Redesigning a minibinder against BolA

The target is a BolA protein from Rhodobacterales, with this sequence: MGRKMDRAAEIRATLERSFDAQFLEVVDESAQHNGHAGAPDGGQSHFRVRIRAPELSAMSRINRHRAIHGAIGSDLMGKIHALAIEVDA

Its binding site joins a helix rich in basic residues to a neighbouring loop and strand. The starting design is a helical minibinder of 94 residues: SPRSPFQEFAEQLELLDYDDLKQLFDEEPDPVEALKSLAKLFFNDPEDKKIFEKVAEENREALEKASKGGKGGFKELKEVIKNILITAENLANQ

Predicted complex (target, then binder):
């Protein structure tokens, strides 16, 4: 990937590879937070994920959050400030 | 109307059932560490997480008592966590 960094696209790609998503939405919410784009990378700091997938529906609520964090991975998670997760059952 | 990150956490906490919390505390018997792992999942802002974790440590004894109550203590455990959230929110607003 030789393009400018797009963290929402990276997050979306990790989740699409990891789950058979029936619905997937990744939104950059950085402008909505107190302290705005205070992250060093110019504002791609706060994201919301909304996803519906059969694998996630079968898990406990704790395991759904863990599975999504794990799919995104520690490297990418470490580059974002915050992640809000909504799993549609 | 504003909904704070601590209120959002409390809403997520209400959605957890006994099996969810039992899983968390069985995996991490130290109740403060269990709450830190929960905060990693439910907070969006590292500073809110830090304040929550500090207040959780200050309430270690209440957490230890409630976490040992089994199914009968589940409601008390949620109430202790909600009180931690209220305290943390008050500190965050100072």
């Amino acid at each position: 990937m030789g393009r400018k960094m797009d963290r929402a696209a990276e997050i979306r790609a990790t989740l699409e590879r990891s789950f058979d998503a029936q619905f997937l939405e990744v939104v950059d919410e950085s402008a909505q937070h107190n302290g705005h784009a205070g992250a060093p990378d110019g504002g791609q700091s706060h994201f919301r994920v909304r996803i519906r997938a059969p694998e996630l529906s079968a898990m406990s609520r704790i395991n759904r959050h863990r599975a999504i964090h794990g799919a995104i991975g520690s490297d990418l998670m470490g580059k974002i400030h915050a992640l809000a997760i909504e799993v549609d059952a | 109307s504003p909904r704070s990150p601590f209120q959002e956490f409390a809403e997520q906490l209400e959605l957890l059932d006994y099996d969810d919390l039992k899983q968390l505390f069985d995996e991490e018997p130290d109740p403060v560490e269990a709450l830190k792992s929960l905060a990693k999942l439910f907070f969006n802002d590292p500073e809110d997480k830090k304040i929550f974790e500090k207040v959780a440590e200050e309430n270690r004894e209440a957490l230890e008592k409630a976490s040992k109550g089994g199914k009968g203590g589940f409601k008390e455990l949620k109430e202790v966590i909600k009180n931690i959230l209220i305290t943390a929110e008050n500190l965050a607003n100072q």

At the outset, binder Asp20 and Glu27 pair with target Arg61 and Arg66, while binder Leu41 and Phe42 lie against target His65. All structures and outcomes here come from computation, and none reflects a measurement of binding. Each candidate is made from, and compared with, the best design so far, called the working design.

1. S37E is predicted to be beneficial and enters the working design. Neither serine nor glutamate at this position in binder helix 3 touches the target consistently, although binder Leu41 gains contact with target Ile62. Extra negative charge may suit the basic site, but no direct interaction shows this.

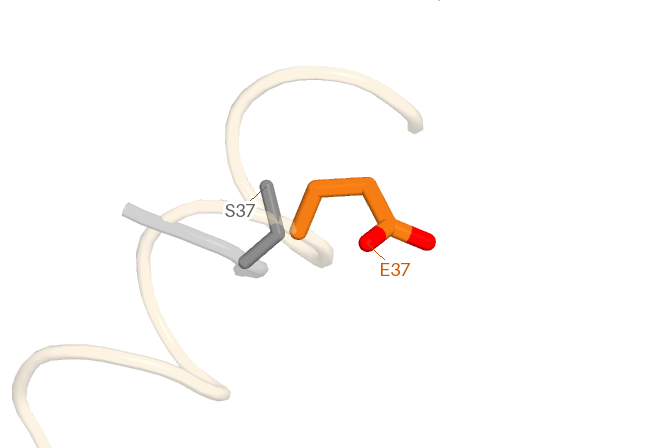
S37E, with no target residue near enough to draw; close-ups show old side chains in gray, new ones in orange and target residues in blue. Each close-up shows one of several predicted models, with close polar atoms joined by dashes; only those that persist from model to model count as bonds in the text.

2. D20W has a strongly negative predicted effect. In binder helix 2, tryptophan reaches target Ile62 and His65 but gives up the aspartate's salt bridge to target Arg61, and the binder docks differently. Added bulk seems a poor exchange for that charge pair.

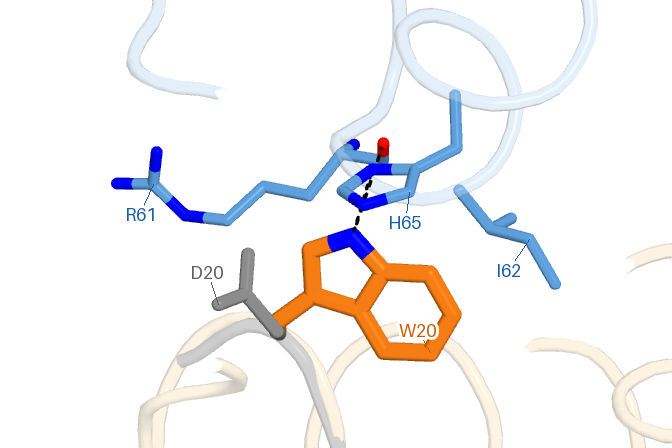
D20W near target Arg61, Ile62 and His65, with the old binder overlaid on the new pose.

3. L15D/L16M/Q23L is predicted to be deleterious. Binder positions 15 and 16 keep their contacts, but Leu23 in helix 2 cannot make glutamine's hydrogen bonds to target Ser60 and Asn63. Binder Asp17 also loses its salt bridge to target Arg61. Either polar loss could contribute.

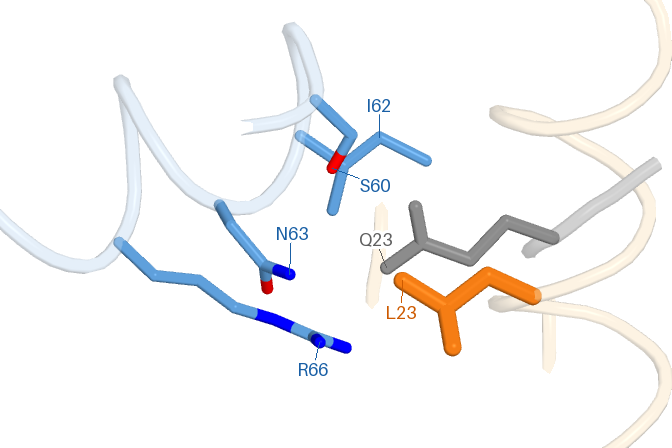
Q23L beside target Ser60, Ile62, Asn63 and Arg66.

4. For P5A/E11K/N44L the predicted effect is positive, and all three are kept. In the loop after binder helix 3, Asn44 rests only on target His81, whereas leucine also covers Met77, Ile80 and Ala82. The helix 1 substitutions make no lasting contact, though binder Glu8 now meets target Ala84. Covering the largely nonpolar patch is a plausible cause, but N44L is not tested alone.

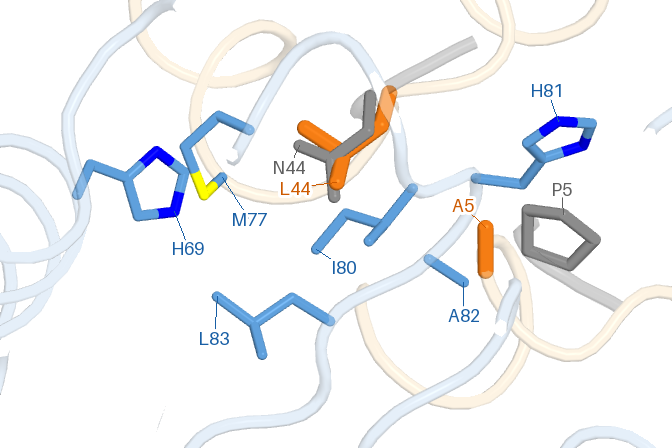
N44L and P5A, with target residues including Met77, Ile80, His81 and Ala82.

5. Q12T/L44F/D45L is predicted to be neutral and is not adopted. Binder Phe44 covers much the same patch as leucine, and Leu45 settles against target His81. In helix 1, however, Thr12 lacks glutamine's hydrogen bond to the backbone of target Ile85. Gains and losses may cancel.

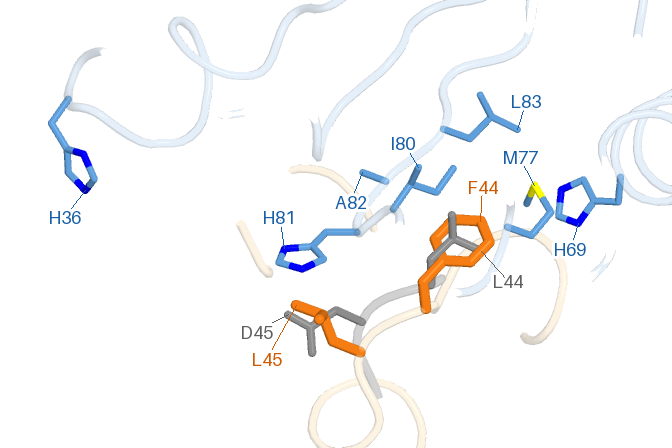
L44F and D45L, with target residues including His69, Met77, His81 and Leu83.

6. Q12S/E27R/K40R is predicted to be strongly deleterious. In binder helix 2, Arg27 replaces a salt bridge to target Arg66 with a nearby like charge, which probably repels. Binder Ser12 also loses the bond to target Ile85, while position 40 only grazes target His69 before and after.

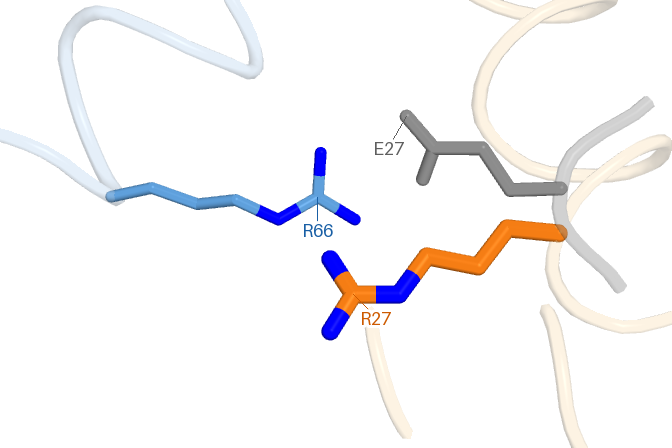
E27R next to target Arg66.

7. With L15I/L24M/F42P, the predicted effect is strongly negative. The complex cannot be modelled reliably, so the new contacts are unknown. Proline removes the ring that lies against target His65 and, lacking a backbone amide hydrogen, may distort binder helix 3.

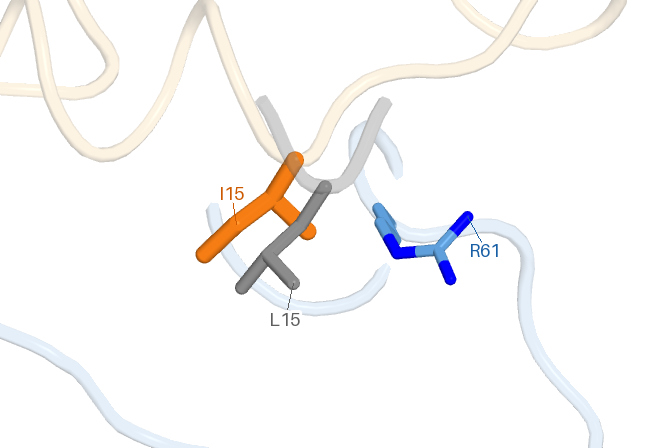
L15I with target Arg61.

8. E8A is predicted to be deleterious. Glutamate in binder helix 1 leans on target Ala84, and alanine loses that contact. This suggests that side-chain length helps the binder reach the target strand, since even a charged residue can pack through its methylene groups.

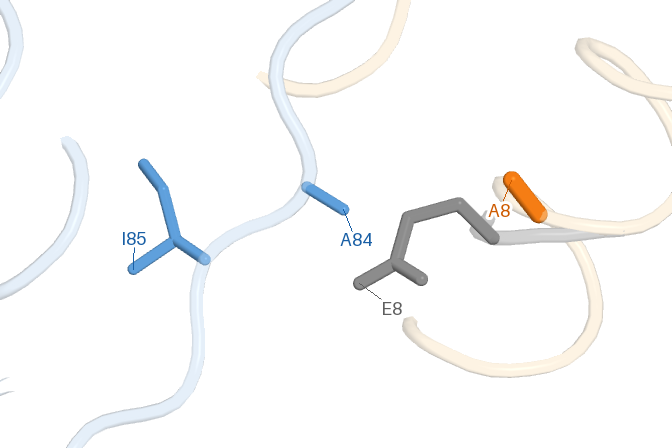
E8A opposite target Ala84 and Ile85.

9. R3D/E8M/L44G has a large negative predicted effect. Binder Gly44 makes a backbone hydrogen bond with target His81 but has no side chain to cover the patch around target Met77, and the binder shifts. Its Met8 still meets the strand and Asp3 stays peripheral, so lost packing and a looser loop are likely causes.

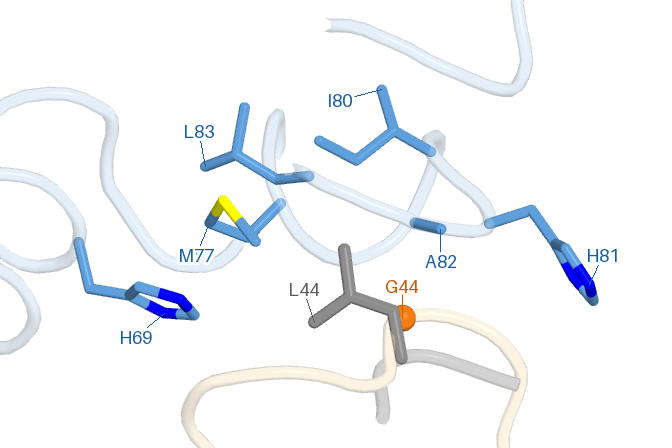
L44G facing target residues including Met77, Ile80, His81 and Ala82.

10. D17N is neutral in the prediction, and the working design stands. This binder loop residue goes from skimming target Arg61 to having no stable contact. Binder Asp20 also loses its salt bridge to that arginine without evident cost, so the bridge alone probably does not explain the D20W result.

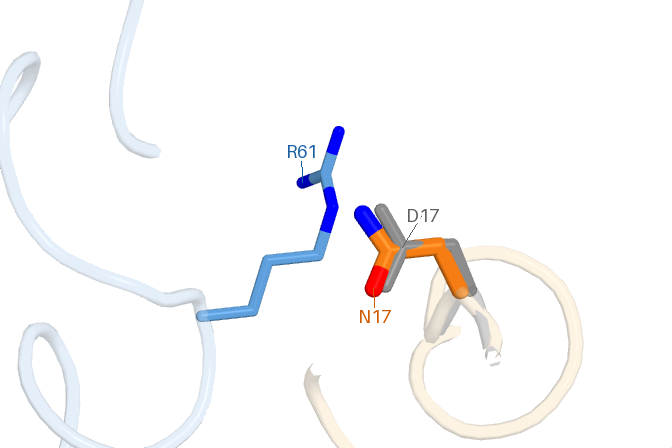
D17N near target Arg61.

11. E8L/L15W/L41H is predicted to be highly deleterious. Binder Leu8 and Trp15 preserve the earlier contacts. In helix 3, His41 touches target His65 and Arg66 but loses leucine's packing on Ile62 and backbone hydrogen bond to His69. A polar ring may fit this stretch of target helix poorly.

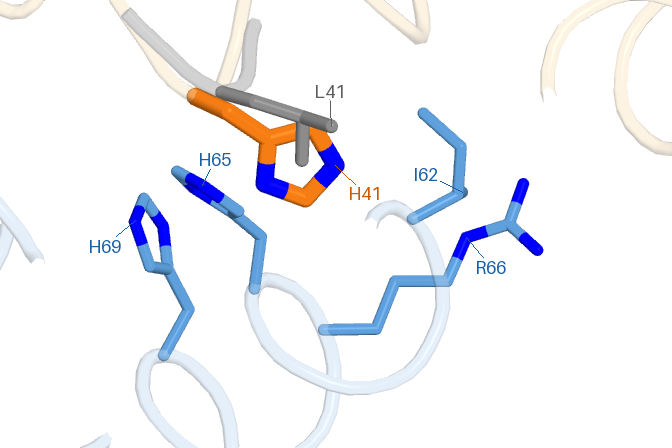
L41H among target Ile62, His65, Arg66 and His69.

12. R3T makes no appreciable predicted difference and is set aside. Near the binder's amino terminus, arginine only brushes target His36 and threonine has no persistent partner, so little appears to be at stake.

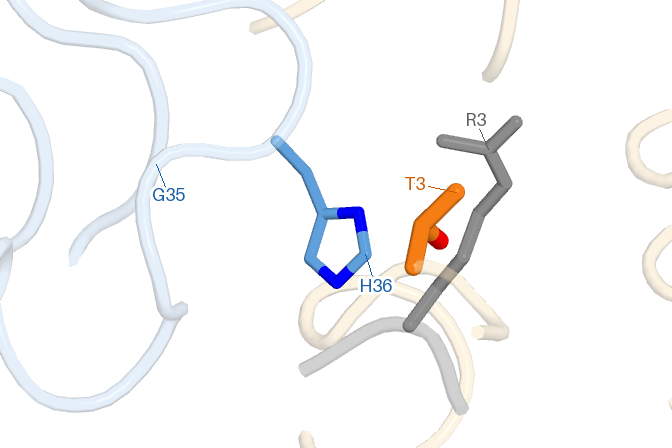
R3T near target Gly35 and His36.

13. The predicted effect of K49L is negative. Neither residue, in binder helix 4, holds a contact with the target, so the interface does not explain the result.

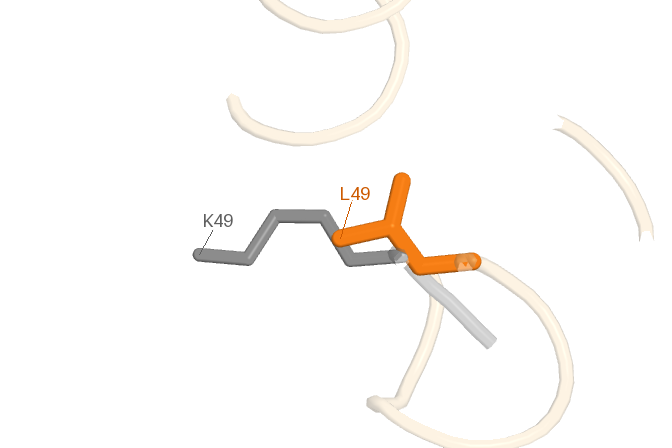
K49L, with no target residue close enough to show.

14. L15E/L16I/F42D is predicted to be strongly deleterious. Binder positions 15 and 16 lose their hold on target Arg61, and Asp42 gives up phenylalanine's packing on target His65. The binder shifts and loses its contacts with target Ala84 and Ile85. Putting charges in place of hydrophobic side chains may unsettle both fold and interface.

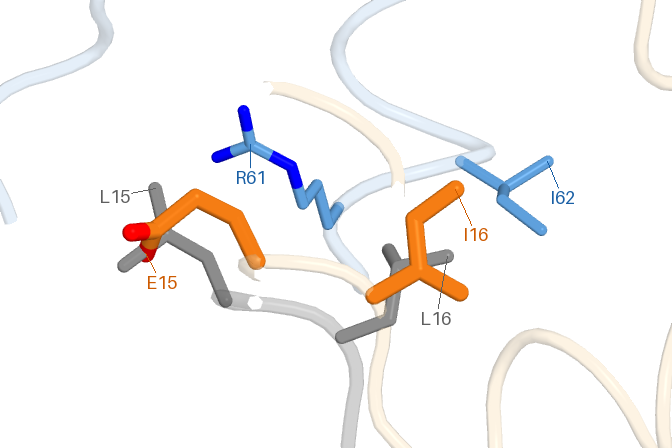
L16I and L15E beside target Arg61 and Ile62.

15. L41T has a negative predicted effect. Threonine keeps contact with target His65 but loses Ile62 and the backbone hydrogen bond to His69. This single substitution suggests that a short, polar side chain cannot span the target helix as leucine does.

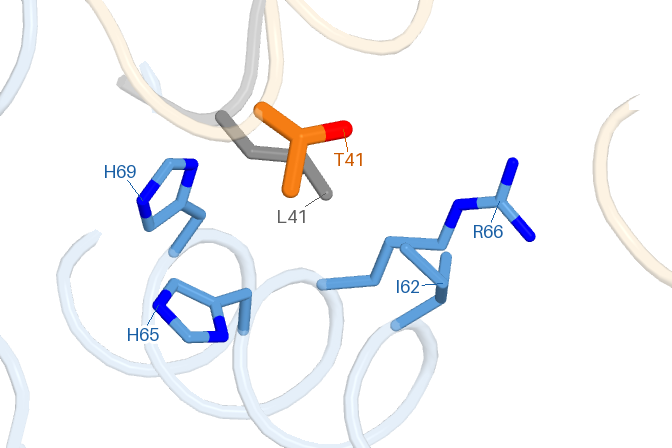
L41T with target Ile62, His65, Arg66 and His69.

16. D45L/E53D/V55I is predicted to be beneficial and becomes the working design. In the binder loop, Leu45 lies against target His81, which aspartate hardly reaches, while the helix 4 substitutions make no regular target contact. Target Ile62 exchanges binder Leu16 and Leu41 for Leu24. The added nonpolar contact at position 45 may help, but D45L is never isolated and also appears in neutral candidate 5.

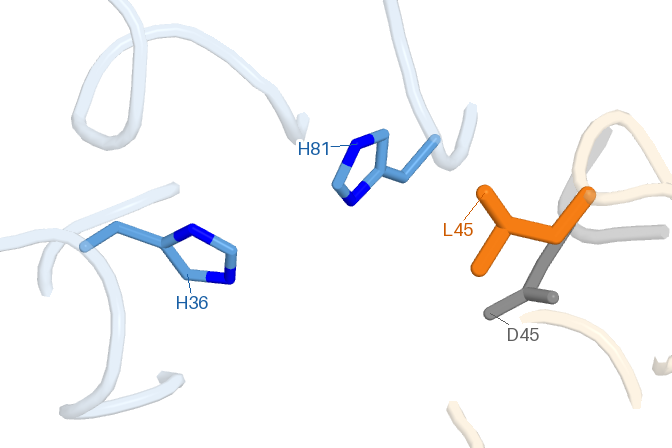
D45L near target His36 and His81.

17. D17E is predicted to be neutral, so aspartate stays. In the current working design, binder Asp17 forms a salt bridge with target Arg61, which the longer glutamate scarcely touches. That bridge appears dispensable, perhaps because binder Asp20 pairs with the same arginine.

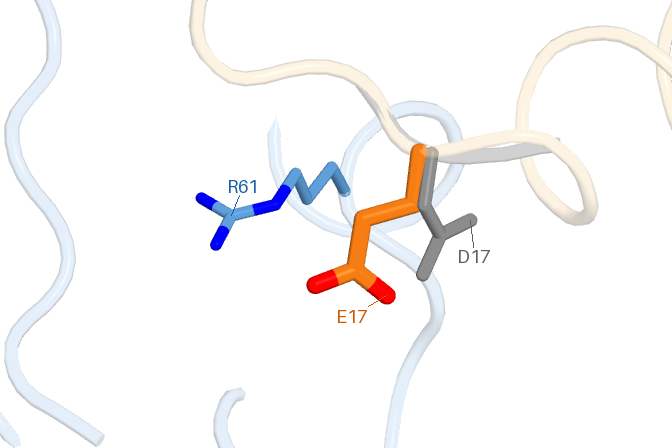
D17E beside target Arg61.

18. For D17N/E27G/L45I the predicted effect is negative. Binder Ile45 still meets target His81, but the salt bridges to target Arg61 and Arg66 disappear. Because D17N alone is neutral in an earlier background, suspicion falls on Gly27, which removes a charge and may weaken binder helix 2.

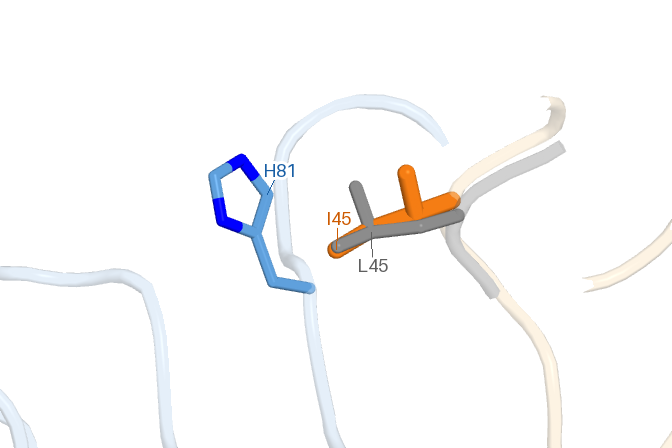
L45I against target His81.

19. P2R/L41I/L44T is predicted to be deleterious. Binder Ile41 packs against target Ile62 and His65, losing leucine's packing on Arg66 and His69, and binder Arg2 finds no stable partner. Binder Thr44 adds hydrogen bonds to the backbone of target Ile80 and His81, but these may not make up for its smaller nonpolar surface.

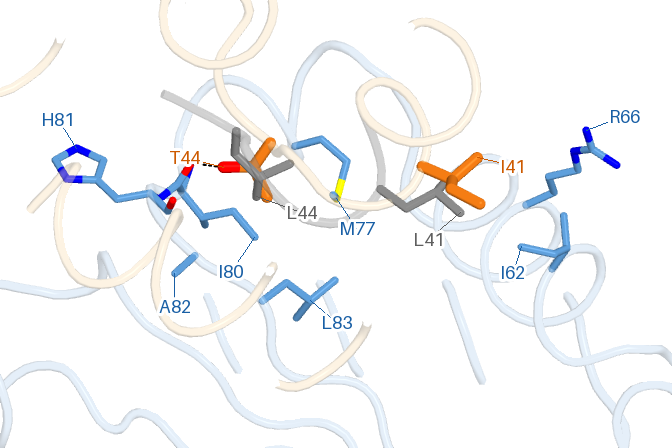
L44T and L41I, with target residues including Ile62, Met77, Ile80 and His81.

The best design overall is candidate 16, which carries P5A/E11K/S37E/N44L/D45L/E53D/V55I. It is predicted to be far better than the start, with a confidently modelled interface. Its sequence is: SPRSAFQEFAKQLELLDYDDLKQLFDEEPDPVEALKELAKLFFLLPEDKKIFDKIAEENREALEKASKGGKGGFKELKEVIKNILITAENLANQ

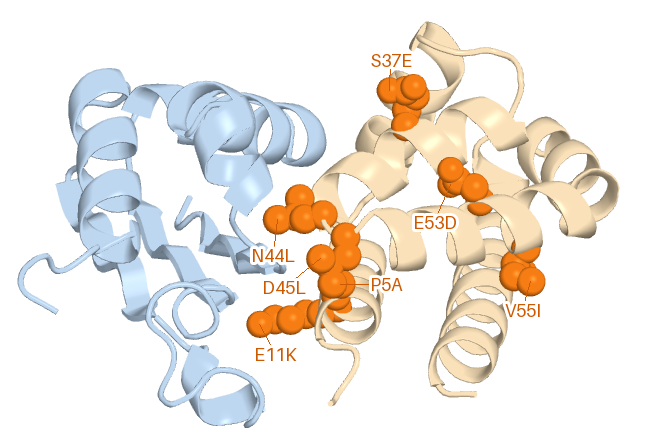
The final complex, with the target in pale blue, the binder in pale orange and the substituted side chains as orange spheres.

Along the target helix, the predictions favor acidic binder residues at positions 20 and 27, facing Arg61 and Arg66, and a hydrogen-bonding Gln23 opposite Ser60 and Asn63. Next to these, they favor hydrophobic binder residues: Leu41 and Phe42 against target His65, Leu44 over target Met77 and Ile80 to Ala82, and probably Leu45 on target His81. Along the target strand, the preferred design uses long side chains, with binder Glu8 reaching Ala84, Gln12 bonding to the Ile85 backbone and Lys11 pairing with Glu86.

Binder positions 3 and 17 tolerate the single substitutions tried. The predictions disfavor a bulky ring at 20, alanine at 8, threonine at 41 and leucine at 49. With less certainty, because the substitutions come in groups, they also disfavor positive charge or glycine at 27, acidic residues at 15, proline or aspartate at 42, and small or polar residues at 44.